The binder covered a largely helical surface of a DUF4296 domain-containing protein from Flavobacteriaceae, where charged and polar groups lay among aromatic and aliphatic side chains. All structures and binding outcomes here were computed, and no binder was made or assayed.

Target sequence: MKKIILISTILISLISCKEKKENKKELTDSIKAELIAEFKEMKEKDQLNRSYVSLGTFDQKLIDSTKELTTQEYISFMQSHKSELTKKQEDSLWNIQNKIDLRNTNRLYEITKEYGWLSKTKLDSVIDPMLFLFHTPKETIDKMQALLMEEVKANRMEPIKFATYVDNMRKKAFGKNQLYGTGDEFDPKTNSIVPPFIENIDSTNIERKKIGLPELKEGEYRTEK

Starting minibinder, 63 residues: MDIFEFKVRLGKVPSEEALEDLVLEAGFDLPWEMVLRAVLSSEEVKKNYPKLYNQFKKELESM

The predicted pose of the binder on its target:
Amino acid sequence: MKKIILISTILISLISCKEKKENKKELTDSIKAELIAEFKEMKEKDQLNRSYVSLGTFDQKLIDSTKELTTQEYISFMQSHKSELTKKQEDSLWNIQNKIDLRNTNRLYEITKEYGWLSKTKLDSVIDPMLFLFHTPKETIDKMQALLMEEVKANRMEPIKFATYVDNMRKKAFGKNQLYGTGDEFDPKTNSIVPPFIENIDSTNIERKKIGLPELKEGEYRTEK
Amino acid sequence: MDIFEFKVRLGKVPSEEALEDLVLEAGFDLPWEMVLRAVLSSEEVKKNYPKLYNQFKKELESM
């Protein structure tokens, strides 16, 4: 009688674990190869106009000449180079790029919903899908964050990767302080790295606990801007 | 973040995970090629995180 009860309990537990996994499709080797190839195409489109905007030119000879520079020379060139593009040309390029970014992040959303979050390591890919995630258009951030929270809760996405995404989106898209305190900040007055500013450490540590992050300790954050 | 801030932050990266996160954060504002070239110009990254340094180098070479 005790052995029969124990066996039934084990079977119930195994069934519960299997049911949670049935919401995501299996990542077969064939699907993995297809997704790796799709990410390559998405990255090519992600970068299509960014080189023109970053170098400030359509001149292919100038673009090609930068490929002959050492890394330090390239960075020095980019710091001093003045754009040859008009404001109208830059705005047009960014309009096209914003549509590409929307398409790529919508596709990343669909892939994540279908297969679960696919980290660079899980795909065994040169391309990190966080690249596309960081280009999430403002209007789709809330939808993306909701999905990725499910992935964190299901242990398919690392909490620190999710928290870093949220903190970056809060700053870049909404002008808000960090929620989780994931990143040191740059102080332009001193050209130095300082801990993140946290308005309310008790609230931040509650939010960190919800996603499985340890509390921030004294010295890991600032309470004054 | 601009390229100057990124270069300063690359000089003080406490872990391999922090480097990956910093690089991706920079990709918000900077073209990916510029991000990779800045990483590869950092002697601190080359010394302290040679595995990731070489992965980024291969990625740039494949572009």
């Amino acid at each position: 009688m005790k052995k029969i009860i124990l066996i039934s309990t084990i079977l119930i537990s195994l069934i519960s674990c299997k049911e949670k996994k049935e919401n995501k499709k299996e990542l077969t080797d064939s699907i993995k190869a297809e997704l790796i190839a799709e990410f390559k195409e998405m990255k090519e489109k992600d970068q299509l106009n960014r080189s023109y905007v970053s170098l400030g030119t359509f001149d292919q000879k100038l673009i090609d000449s930068t490929k002959e520079l050492t890394t330090q020379e390239y960075i020095s060139f980019m710091q001093s180079h003045k754009s040859e593009l008009t404001k109208k040309q830059e705005d047009s390029l960014w309009n096209i790029q914003n549509k590409i970014d929307l398409r790529n992040t919508n596709r990343l959303y669909e892939i994540t919903k279908e297969y679960g979050w696919l980290s660079k390591t899980k795909l065994d890919s040169v391309i990190d899908p966080m690249l596309f995630l960081f280009h999430t258009p403002k209007e789709t951030i809330d939808k993306m964050q909701a999905l990725l929270m499910e992935e964190v809760k299901a242990n398919r996405m690392e909490p620190i990767k999710f928290a870093t995404y949220v903190d970056n989106m809060r700053k870049k898209a909404f002008g808000k302080n960090q929620l989780y305190g994931t990143g040191d900040e740059f102080d332009p007055k001193t050209n130095s790295i300082v801990p993140p500013f946290i308005e309310n450490i008790d609230s931040t540590n509650i939010e960190r606990k919800k996603i499985g992050l340890p509390e921030l300790k004294e010295g890991e954050y600032r309470t004054e801007k | 973040m601009d390229i100057f801030e990124f270069k300063v932050r690359l000089g003080k990266v406490p872990s391999e995970e922090a480097l990956e996160d910093l690089v991706l954060e920079a990709g918000f504002d900077l073209p990916w090629e510029m991000v990779l070239r800045a990483v590869l110009s950092s002697e601190e990254v080359k010394k302290n995180y040679p595995k990731l340094y070489n992965q980024f180098k291969k990625e740039l070479e494949s572009m």

The starting design could not be placed reliably on the target. Each variant was built on the best design so far and compared with it. Residues belong to the binder unless assigned to the target.

## Variant 1

Swapping glutamate 33 to isoleucine was expected to weaken the complex. Helix 3 traded a negative charge for a branched hydrophobic group, but neither design docked convincingly, so no contact explained the loss.

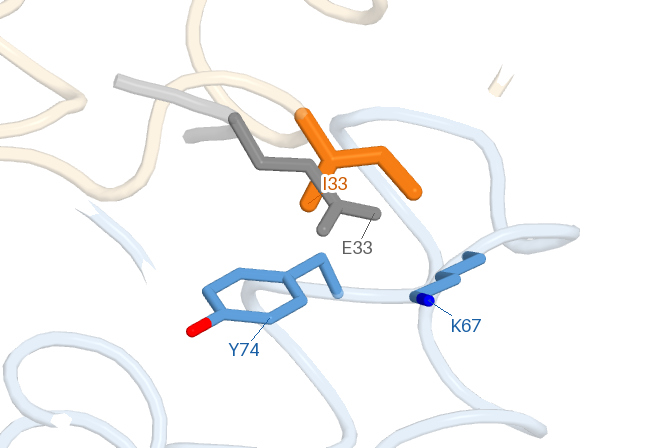
Glutamate 33 to isoleucine, with the old side chain gray, the new one orange, and target Lys67 and Tyr74 blue. In every panel, a dashed line is a polar contact in that particular model; the discussion ignores those that don't recur across predictions.

## Variant 2

With leucine 24 to methionine and tryptophan 32 to glutamate, the binder was predicted to hold about as tightly as before. It did acquire a defined placement. Met24 in helix 2 rested against target Asp128, Met130 and Phe134, while Glu32 in helix 3 formed a salt bridge with target Lys43 and a backbone hydrogen bond to target Gln47. These plausible pairings brought no net advantage, and neither swap was kept.

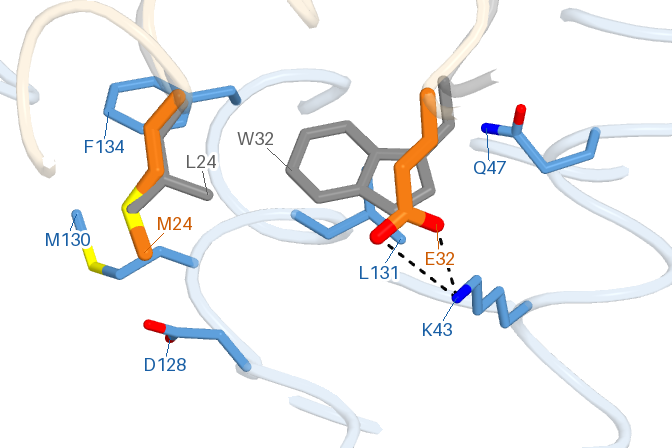
Leucine 24 to methionine and tryptophan 32 to glutamate, with target Lys43, Gln47, Asp128, Met130 and Phe134.

## Variant 3

Glutamate 59 to tyrosine lowered the predicted affinity. An aromatic ring replaced a carboxylate in helix 5, with no trustworthy contacts for either.

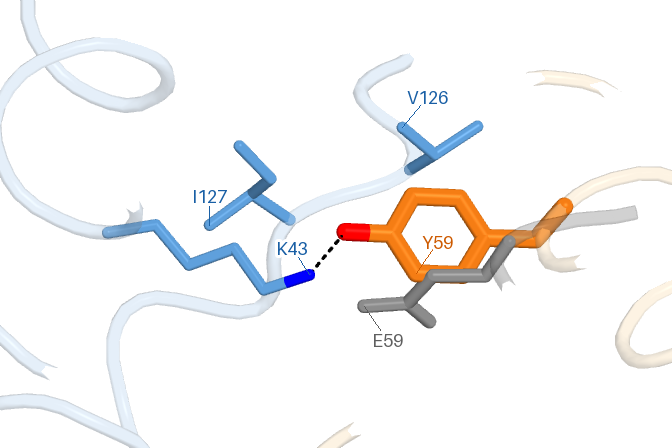
Glutamate 59 to tyrosine, with target Lys43, Val126 and Ile127.

## Variant 4

Glutamate 59 to glutamine made little difference to modelled binding and was not retained. Placement remained uncertain. Glutamine preserves glutamate's shape without its charge, suggesting that tyrosine had suffered from its bulk or shape more than its neutrality.

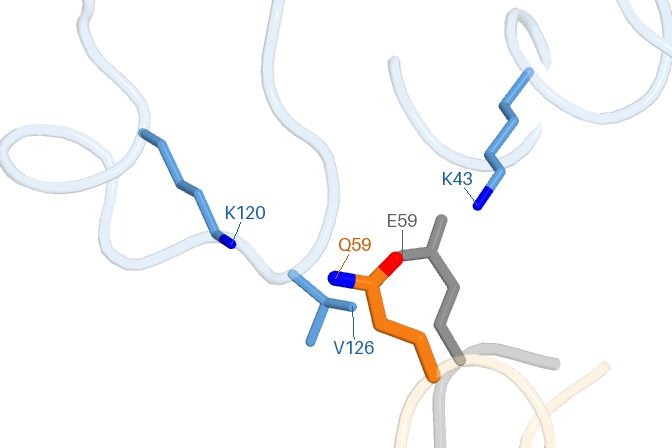
Glutamate 59 to glutamine, with target Lys43, Lys120 and Val126.

## Variant 5

For aspartate 2 to asparagine with glutamate 25 to serine, the computed result was a loss of binding. A loop and helix 2 each gave up a negative charge. Without a settled complex or separate swaps, neither could be blamed.

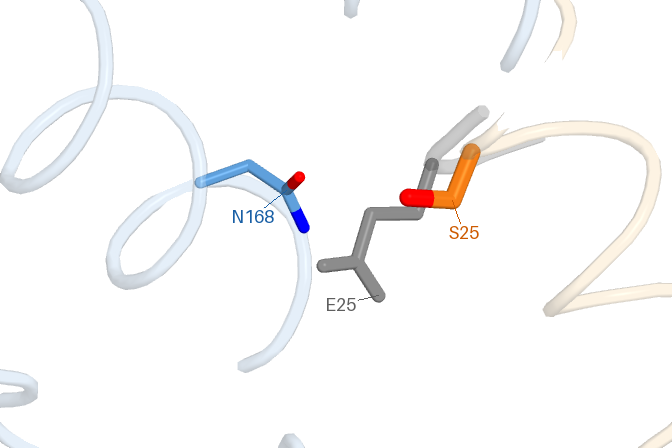
Glutamate 25 to serine, with target Asn168.

## Variant 6

When glutamate 20 to tryptophan plus arginine 37 to glutamate was compared with the starting design, the predicted advantage lay with the latter. Helix 2 gained a large ring and helix 3 had a charge reversed, but how either met the target was unresolved.

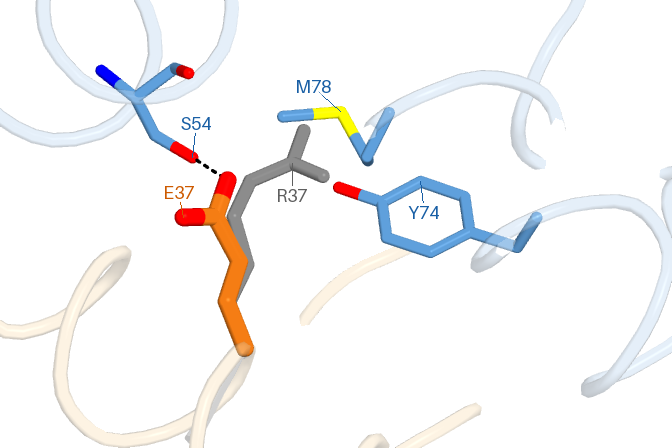
Arginine 37 to glutamate, with the old binder superimposed on the new pose and target Ser54, Tyr74 and Met78 shown.

## Variant 7

Serine 41 to valine with glutamate 59 to aspartate was expected to loosen the complex. Valine and aspartate are both modest to poor helix formers, a possible liability in helices 3 and 5, although no dependable contacts supported an explanation.

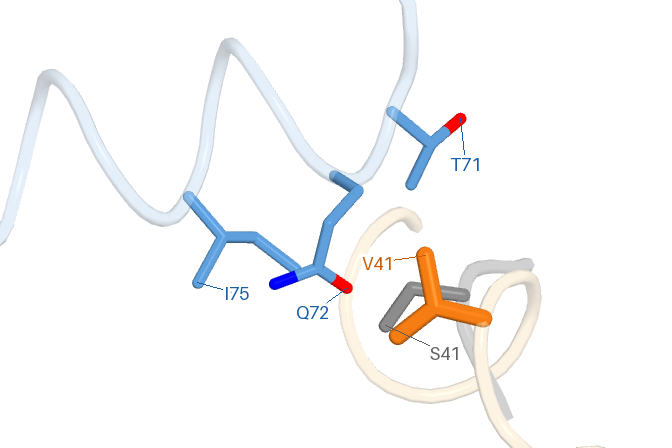
Serine 41 to valine, with target Thr71, Gln72 and Ile75.

## Variant 8

With arginine 9 to isoleucine, the binder was predicted to bind more loosely. Helix 1 lost a long, positively charged hydrogen bond donor, but the docking was too uncertain to identify a lost partner.

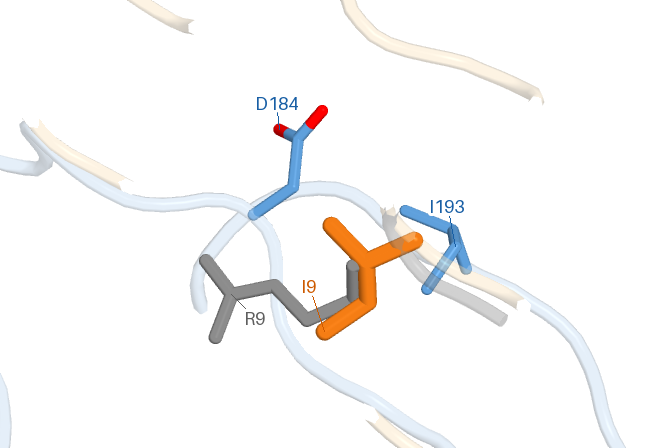
Arginine 9 to isoleucine, with target Asp184 and Ile193.

## Variant 9

Arginine 9 to isoleucine combined with glutamate 33 to lysine reduced the computed affinity. The charge reversal in helix 3 thus failed to rescue the helix 1 swap, and the interface stayed undefined.

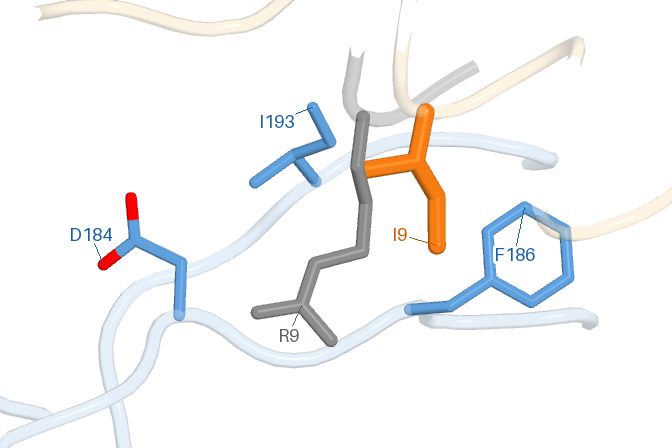
Arginine 9 to isoleucine, with target Asp184, Phe186 and Ile193.

## Variant 10

Arginine 37 to serine gave a worse predicted binder. This lone swap suggested that arginine's reach or charge mattered in helix 3, though no reliable contacts showed which.

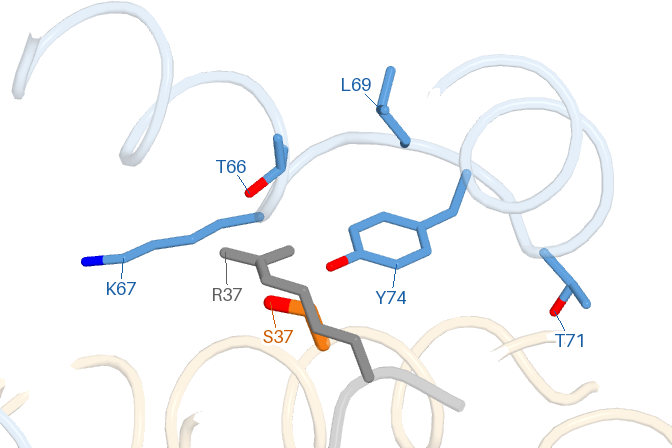
Arginine 37 to serine, with target Leu69, Thr71 and Tyr74.

## Variant 11

For arginine 37 to methionine with leucine 40 to glutamine, the result was a loss in modelled binding, again without a credible placement. Methionine kept much of arginine's length but not its polar tip. Removing a hydrophobic leucine one helical turn away could equally have been responsible.

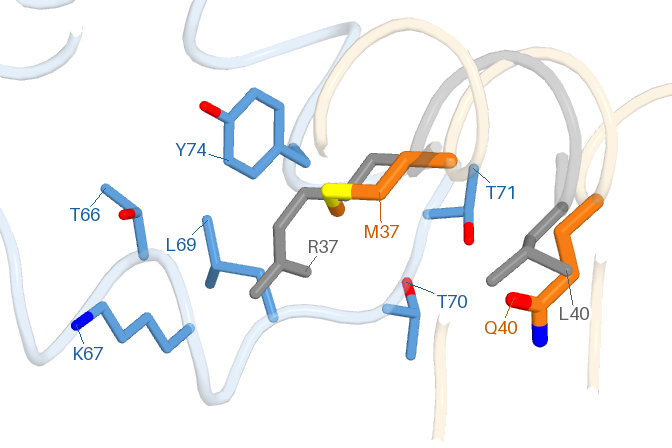
Arginine 37 to methionine and leucine 40 to glutamine, with target Leu69, Thr70, Thr71 and Tyr74.

## Variant 12

Glutamate 25 to aspartate plus arginine 37 to alanine fell behind the starting design in predicted binding. Both side chains became shorter, and their contacts could not be established. Every variant lacking Arg37 had fared worse, and the starting design remained the best design so far.

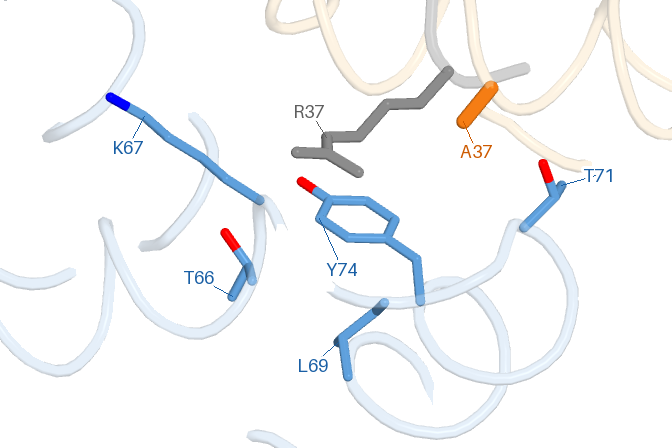
Arginine 37 to alanine, with target Leu69, Thr71 and Tyr74.

## Variant 13

Phenylalanine 4 to lysine with glutamine 55 to serine was expected to strengthen the complex. The previously unplaced binder now had a defined position, with Lys4 in helix 1 hydrogen bonding to target Asn191. Ser55 in helix 5 made no persistent target contact. Lysine's amine may have suited that polar amide better than a phenyl ring, but the swaps were not examined separately. Both were carried forward.

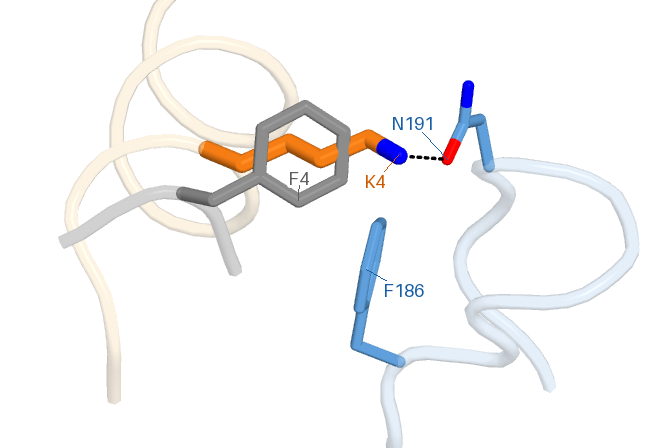
Phenylalanine 4 to lysine, with target Phe186 and Asn191.

## Variant 14

With glutamate 5 to phenylalanine, the binder was predicted to hold less tightly than the best design so far. Glu5 in helix 1 had lain against target Phe186, and after the swap the placement became unreliable. Although aromatic rings can stack, a rigid ring may have fitted here less well than flexible glutamate.

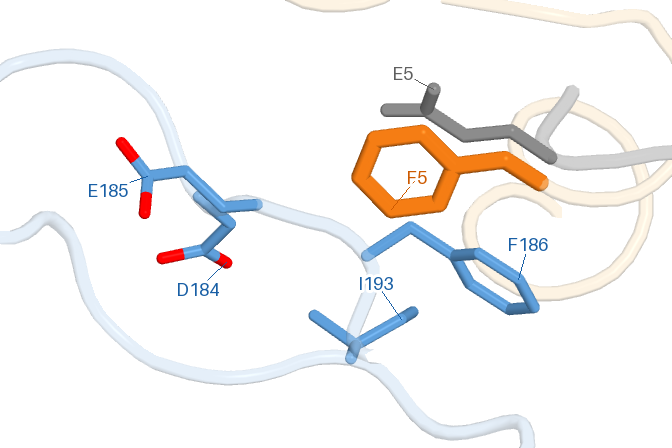
Glutamate 5 to phenylalanine, with target Asp184, Glu185, Phe186 and Ile193.

## Variant 15

Glycine 27 to serine raised the predicted affinity by a large margin and was kept. Gly27 in helix 2 had only grazed target His135, whereas Ser27 hydrogen bonded to it. A small hydroxyl suits a histidine partner, and replacing flexible glycine may also have steadied the helix.

Elsewhere, Lys12 came against target Ile193 and Glu17 against target Lys161. Arg9 lost its hydrogen bond to the backbone of target Asp184 and approached the like charge of target Lys171. Glu20 lost a salt bridge with target Lys120, and Phe28 left target Phe134. The gain therefore may have reflected a wider resettling as well as the new bond.

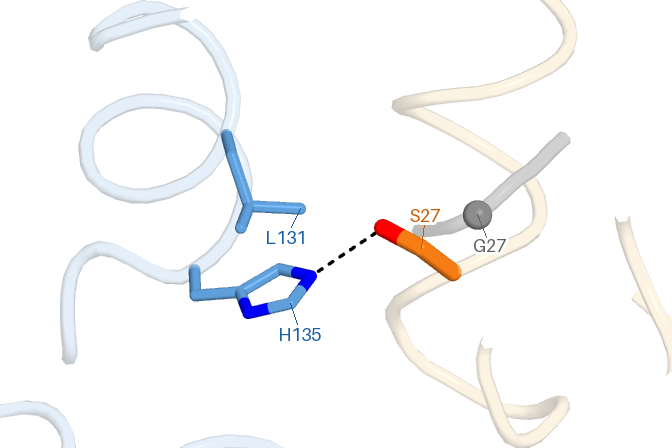
Glycine 27 to serine, with target Leu131 and His135.

## Variant 16

Valine 8 to lysine with phenylalanine 28 to methionine gave a poorer predicted binder. Val8 in helix 1 had nestled among target Phe186, Asn191 and Ile193. Lys8 kept the latter two and bonded to the backbone of target Asn191, but lost the ring. Phe28 in helix 2 had contacted target Trp94, His135 and Lys172, with backbone hydrogen bonds to target Arg50 and His135. Met28 instead lay against target Phe134, Asn168 and Lys172.

Arg9 and Glu20 regained their earlier partners, but Ser27 lost its bond to target His135, Trp32 its backbone bond to target Gln47, and Asp21 its contact with target Thr164. Disruption around target His135 plausibly contributed, although neither swap was isolated. Both were discarded.

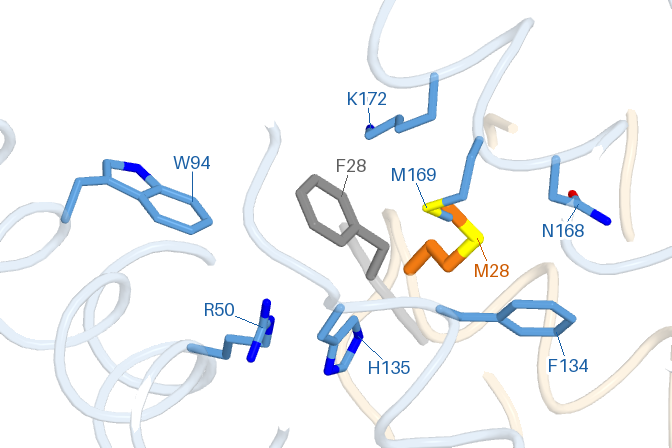
Phenylalanine 28 to methionine, with target Arg50, Trp94, Phe134, His135, Asn168 and Lys172.

## The final design and the target's preferences

Variant 15 was best overall, carrying phenylalanine 4 to lysine, glycine 27 to serine and glutamine 55 to serine. It was predicted to bind far better than the start, through a confidently modelled interface.

Final sequence: MDIKEFKVRLGKVPSEEALEDLVLEASFDLPWEMVLRAVLSSEEVKKNYPKLYNSFKKELESM

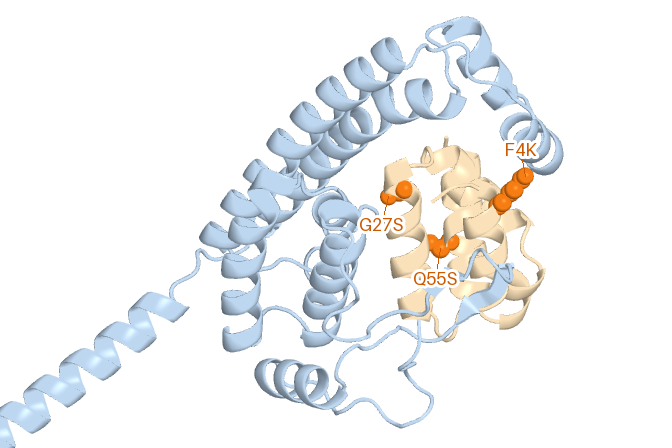
The final complex, with the target pale blue, the binder pale orange and side chains differing from the start as orange spheres.

The predictions favored a small hydrogen bonding side chain at position 27, facing target His135. Beside it, aromatic Phe28 met target Trp94, and hydrophobic Leu24 covered target Met130, Leu131 and Phe134. Acidic Glu17 and Asp21 paired with target Lys161, and Glu25 with target Lys171. In helix 1, the favored arrangement set Glu5 and compact Val8 against target Phe186, and included Lys4, whose benefit was seen only together with Ser55.

In helix 3, Trp32 lay against target Lys43 and Gln47, and Glu33 and Met34 against target Tyr74. Arg37 hydrogen bonded to target Thr71 and the backbone of target Leu69 and Thr70, suggesting a need for a long donor there. Glu59 paired with target Lys43, although glutamine had been tolerated in the starting design. The predictions argued against replacing Arg37, against isoleucine at 9 or 33, against phenylalanine at 5 or tyrosine at 59, and against combining Lys8 with Met28.